# Design review: a minibinder against flavodoxin

Target, a flavodoxin from the Terrabacteria group: MKVAIVYYSQHHGNTKKVLDAIKELGDVKLINVDECEKADLKAYDLIGFASGTYAGKFSEKIIEFAGNNLPSNKGVFLINTYGLIRAGTKELEKMIKDKSCRLLGIYGCKGYVTFGPLKLIGGLAKGHPDENDLKGAREFFQEILHMNRGA

Starting binder, 70 residues: SLERMREFMAFAERSLDRAAAINPDGDDLIALLLRLIADSKARYGEEDPELARFLDGLANDYRTGEAFAD

The binder's three helices lay against a hydrophobic surface formed by target L84, I85, F115, P117, L118, I121 and L124, with salt bridges to target K90 and K110. Its C-terminal tail reached the target loops around S9 and T53.

All structures and binding effects described here were predicted by computation, not measured. Each trial mutated the best design so far and was compared with it, and only improvements were carried forward.

## Trial 1: R6F

Binder R6, in helix 1, rested against target I121. With the starting design as the baseline, R6F left predicted affinity about level. Phenylalanine also touched I121, suggesting that this contact needed no positive charge.

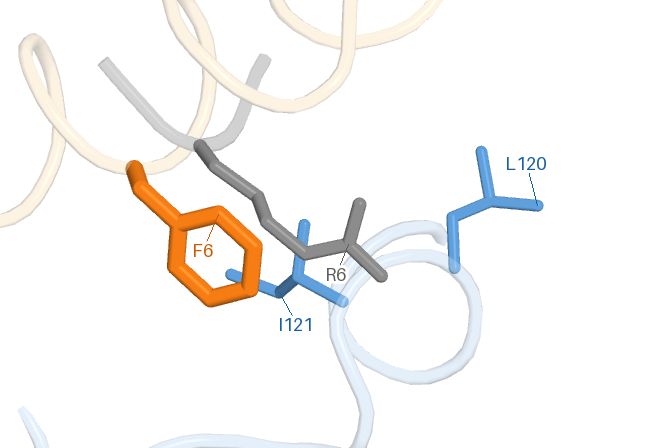
R6F near target L120 and I121, with the old side chain in gray, the new one in orange and target residues in blue. Only one of the repeated predictions is pictured each time, with dashes for its possible hydrogen bonds; the discussion ignores those that don't recur across predictions.

## Trial 2: D61A

In helix 3, binder D61 contacted target F115. The D61A variant was predicted to bind about as strongly. Alanine still reached F115, so the carboxylate probably added little.

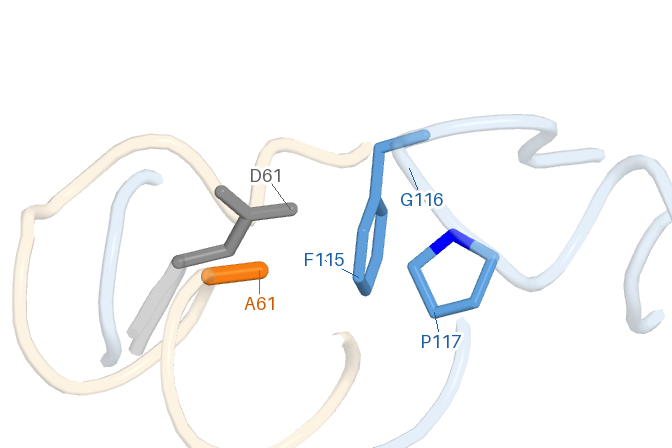
D61A beside target F115, G116 and P117.

## Trial 3: L33V

Binder L33, in helix 2, touched target L84 and I85. For modelled binding, L33V was neutral. The shorter valine kept only I85, while binder A12 came into contact with L84, one of several shifts that may have compensated.

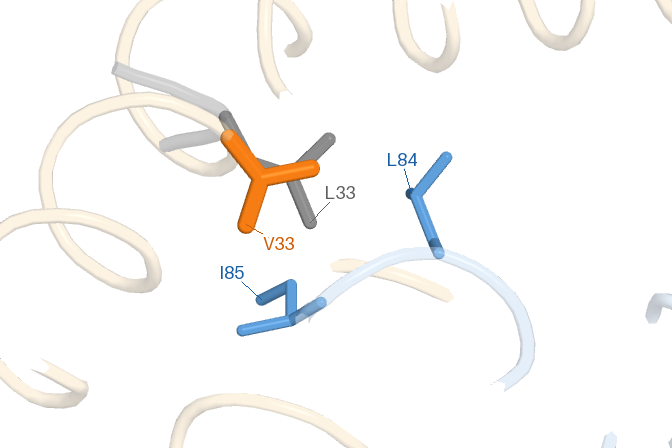
L33V with target L84 and I85.

## Trial 4: L16I

Binder L16 met target L84 and I85 from helix 1. When L16I was tried, predicted binding rose, and this variant became the best design so far.

Isoleucine touched the same residues. Elsewhere, binder L58 gained target L118 and binder Y62 lost target I85. The β-branched side chain may have fitted this surface better, though the contacts alone did not explain the gain.

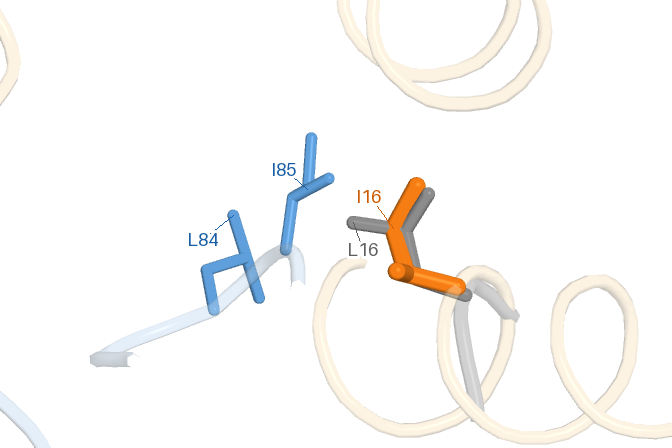
L16I beside target L84 and I85.

## Trial 5: F68E and A69P

In the tail, binder F68 touched target H11, Y54 and F115, while binder A69 touched target Y82 and V113 and shared a backbone hydrogen bond with T53. The computed interaction with the target was essentially unaffected by F68E and A69P together.

E68 hydrogen-bonded to the backbone of target G83, L84 and I85. P69 lay against H11 and F115, but proline has no amide hydrogen, and the T53 bond was gone, as was one between binder A67 and target A55. Gains and losses may have cancelled.

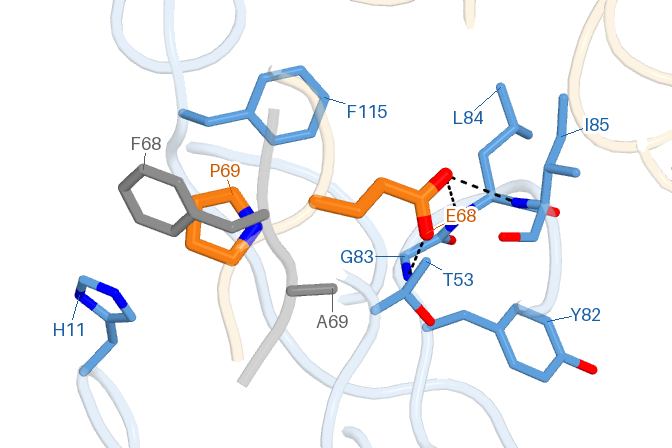
F68E and A69P among target H11, T53, Y82, G83, L84, I85 and F115.

## Trial 6: E13K and D17E

Binder E13 and D17, in helix 1, both formed salt bridges with target K110, and E13 also touched L84. The predicted effect of E13K with D17E was a reduction in binding. E17 kept its bridge, whereas K13 put a positive charge beside K110. Repulsion was a likely cause, although neither mutation was tested alone.

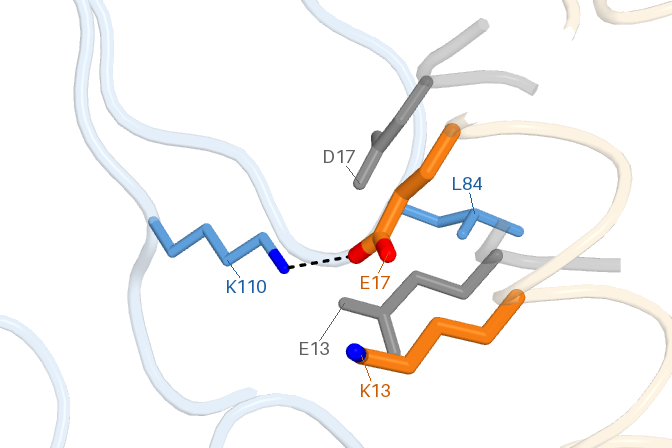
E13K and D17E near target L84 and K110.

## Trial 7: I16Y

Binder I16 sat against target L84 and I85. Relative to the best design so far, I16Y sharply lowered predicted affinity. Tyrosine kept those neighbors and hydrogen-bonded to the backbone of target R86. However, binder D17 switched its salt bridge from K110 to R86, binder L29 lost I85, and binder F68 lost F115. The bulky ring probably displaced the surrounding interface.

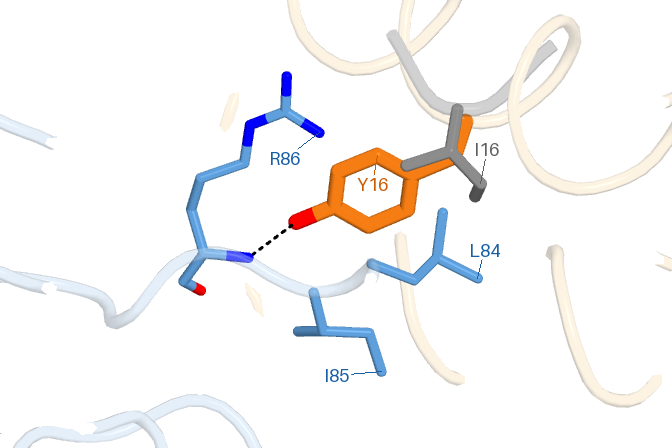
I16Y with target L84, I85 and R86.

## Trial 8: L2Q

Near the start of helix 1, binder L2 touched target L120. The L2Q variant was expected to bind about as strongly. Glutamine replaced the nonpolar contact with a hydrogen bond to the L120 backbone, apparently an even trade.

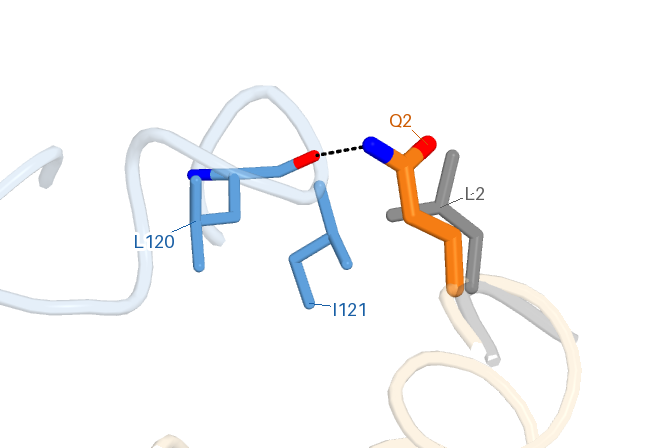
L2Q near target L120 and I121.

## Trial 9: Y62D

Binder Y62, in helix 3, leaned on target F115. For predicted binding, Y62D was severely detrimental. Aspartate made no lasting target contact, and the binder's tail lost contacts with target G52, A55 and Y82. The ring may have both covered hydrophobic surface and supported the tail, roles ill suited to a small, charged residue.

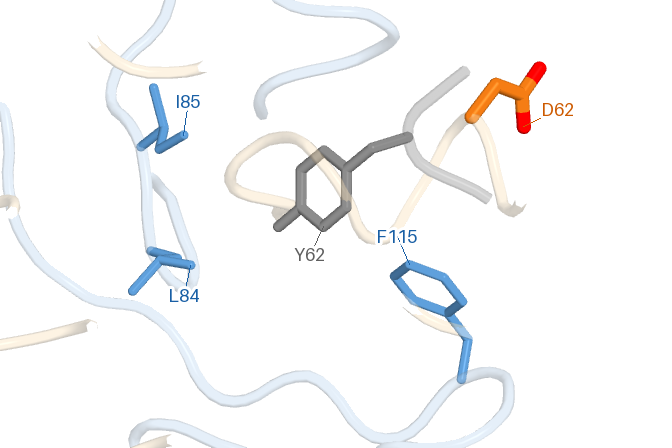
Y62D with target L84, I85 and F115.

## Trial 10: M9E

Binder M9, in helix 1, nestled among target L118, I121 and L124. With M9E, modelled binding dropped steeply. The binder could no longer be placed reliably, so its new contacts were unknown. The likely cause was the cost of burying a carboxylate among nonpolar side chains.

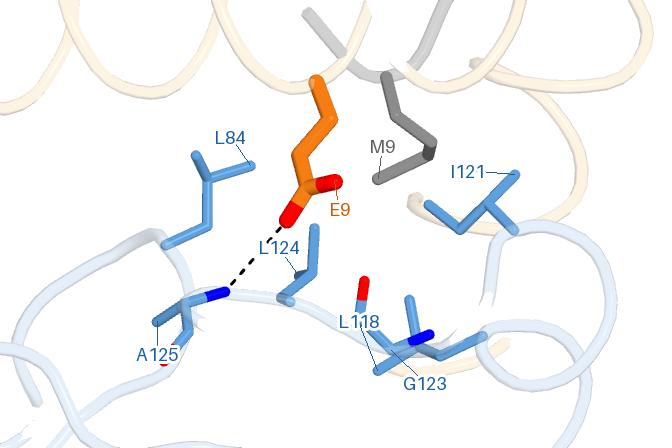
M9E with target L84, L118, I121 and L124.

## Trial 11: D70S

The binder's terminal D70 hydrogen-bonded to target S9, Q10, H12, N14 and T15 and touched G52 and Y54. The predicted interaction between the target and the D70S variant was little affected. Serine touched H11 and bonded to N14 through its own backbone. The contacts did not explain why losing most of that network cost so little.

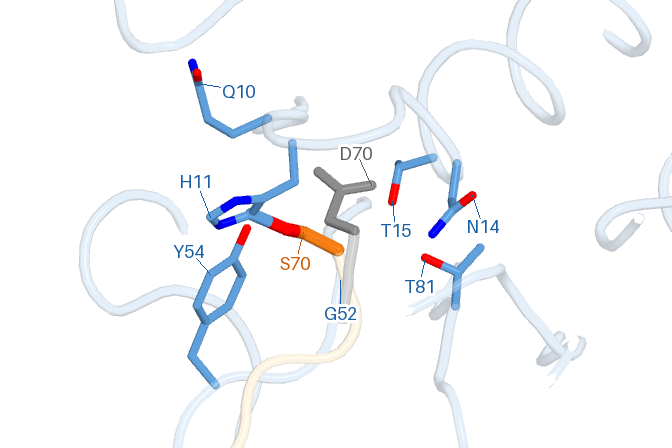
D70S among target Q10, H11, N14, T15, G52, Y54 and T81.

## Trial 12: Y62V

Y62V replaced the binder ring that lay against target F115. Its computed effect on binding was a reduction. Valine only grazed target A55, and the tail lost contacts with target A55, Y82 and F115. The loss was milder than with aspartate, suggesting that nonpolar character helped but could not replace the ring's reach.

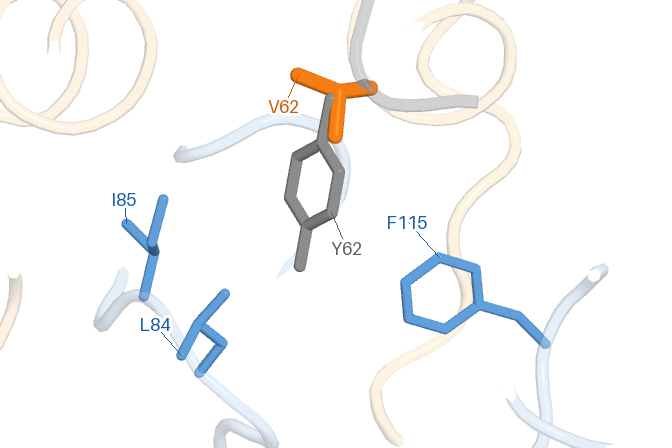
Y62V with target L84, I85 and F115.

## Trial 13: L2I

L2I reshaped the binder side chain touching target L120. It kept predicted affinity near that of the best design so far. Isoleucine merely brushed L120 and I121, which, together with L2Q, suggested that this position contributed little.

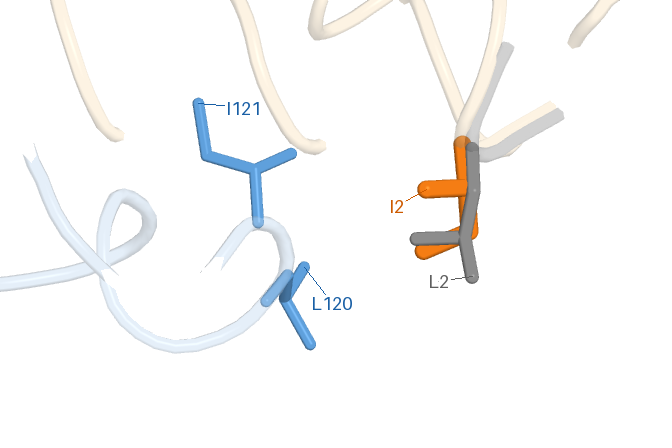
L2I near target L120 and I121.

## Trial 14: G57A

Binder G57, in helix 3, scarcely reached target P117. The G57A variant was predicted to bind about as strongly. The added methyl group settled against P117, but perhaps buried too little surface to matter.

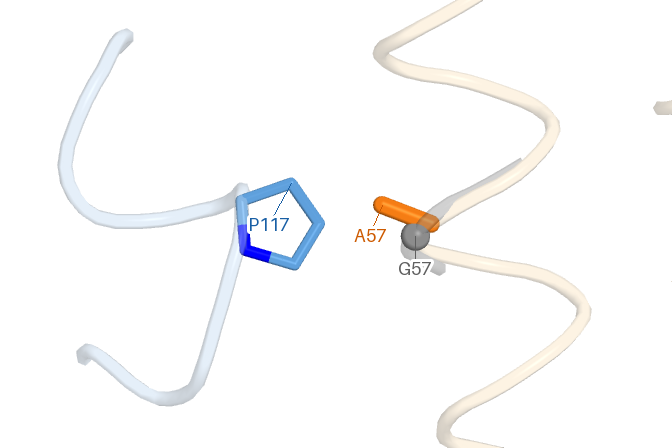
G57A beside target P117.

## Trial 15: R6Y and F68M

Binder R6 touched target I121, and binder F68 touched target H11, Y54 and F115. For modelled binding, R6Y with F68M was neutral. Y6 stayed against I121 and hydrogen-bonded to its backbone, while M68 retained only Y54. Both positions may have been tolerant, or their effects may have offset each other.

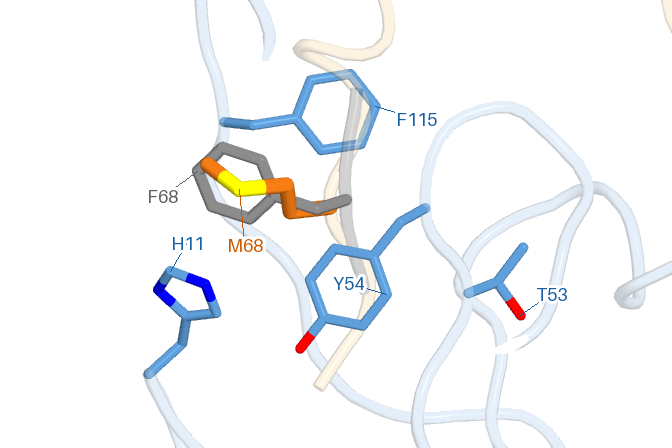
F68M with target H11, T53, Y54 and F115.

## Trial 16: L29V

Binder L29, in helix 2, rested on target I85. When L29V was tried, predicted binding dropped. Valine still touched I85, but binder L58 lost target L118 and binder D70 lost a hydrogen bond to target N14. A shorter side chain less suited to helices may have loosened the fit.

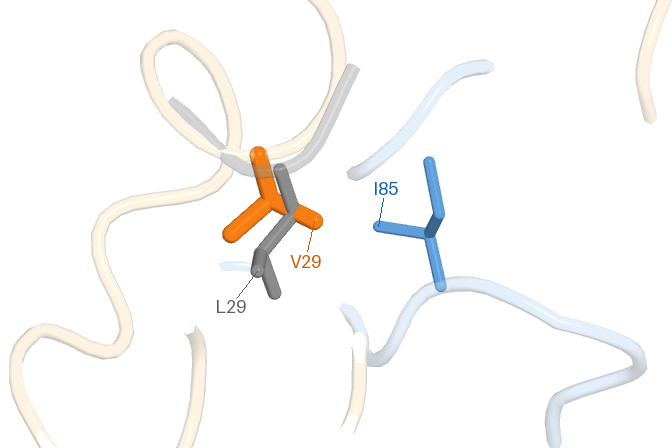
L29V beside target I85.

## Trial 17: F68Y

F68Y added a hydroxyl to the binder ring contacting target H11, Y54 and F115. The computed interaction was essentially unaffected. Tyrosine kept the same neighbors, and its hydroxyl apparently found no partner on the target.

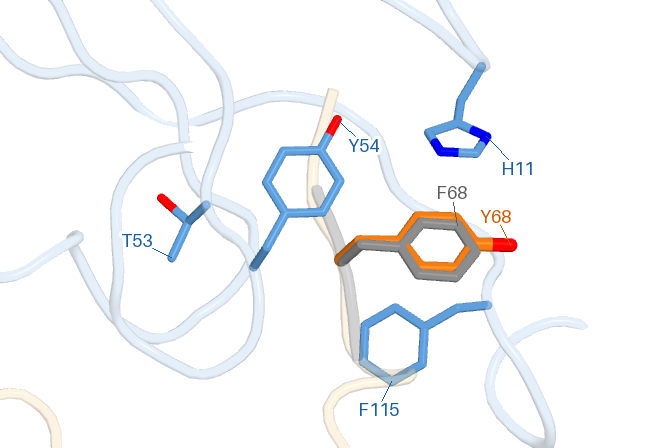
F68Y with target H11, T53, Y54 and F115.

## Trial 18: F54M

Binder F54, in helix 3, covered target P117 and L118. Judged against the best design so far, the predicted effect of F54M was neutral. Methionine kept P117 and exchanged L118 for L120, suggesting that a flexible hydrophobic side chain could stand in for the ring.

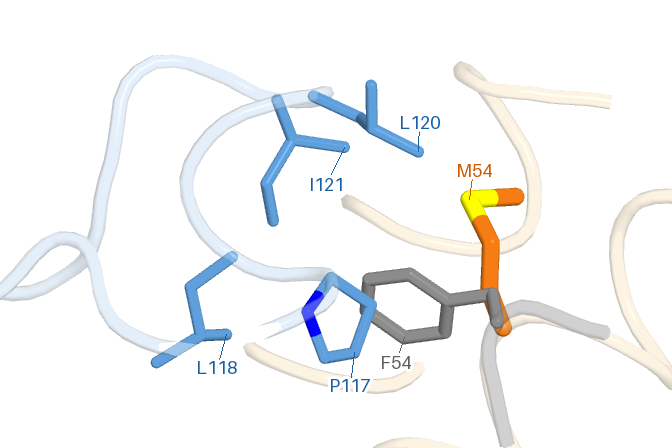
F54M near target P117, L118, L120 and I121.

## Trial 19: G26S and F68E

Binder G26, in helix 2, lightly touched target I85, while binder F68 lay against target H11, Y54 and F115. Together, G26S and F68E raised predicted affinity, and both were kept.

S26 hydrogen-bonded to the backbone of target R86. E68 touched target T53 and bonded to the backbone of G83, L84 and I85, where successive amide groups could suit a carboxylate. Binder A69 kept its bond to T53, and binder D70 gained one to target T81. Because F68E had been neutral alongside A69P, the gain could have come from S26, from E68 with A69 intact, or from both.

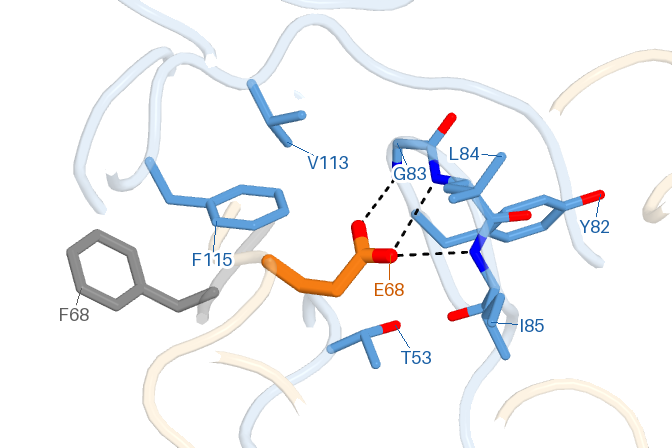
F68E among target T53, Y82, G83, L84, I85, V113 and F115.

## The design with L16I, G26S and F68E

Best design overall: SLERMREFMAFAERSIDRAAAINPDSDDLIALLLRLIADSKARYGEEDPELARFLDGLANDYRTGEAEAD

This design was predicted to bind far better than the starting one, and its interface was modelled with confidence.

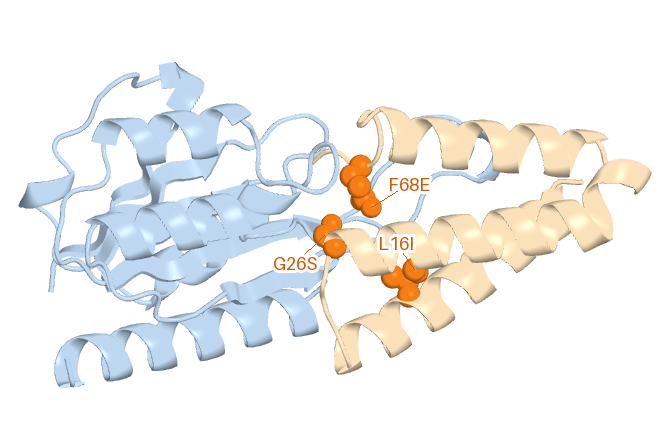
The final complex, with the target in pale blue, the binder in pale orange and side chains that differ from the start as orange spheres.

## What this target wants from a binder

The predictions favored close-fitting hydrophobic coverage: binder M9 against target L118, I121 and L124, binder I16 and L29 around target I85, and a large ring at binder position 62 against target F115. Shape mattered, since isoleucine beat leucine at 16 and leucine beat valine at 29. Acidic residues at 9 or 62 and tyrosine at 16 were the changes most clearly to avoid, and valine at 62 was also unfavorable.

Around that core, the predictions favored keeping binder E13 and D17 opposite target K110, with no added positive charge there. They also favored binder S26 and E68 as a pair, bonding to the backbone of the target's G83–R86 loop, with binder A69 retained.

Binder positions 2, 6, 33, 54, 57, 61 and 70 tolerated the substitutions tried and appeared to offer the most freedom. An extra contact or hydrogen bond did not by itself ensure better predicted binding, particularly when it disturbed the hydrophobic fit nearby.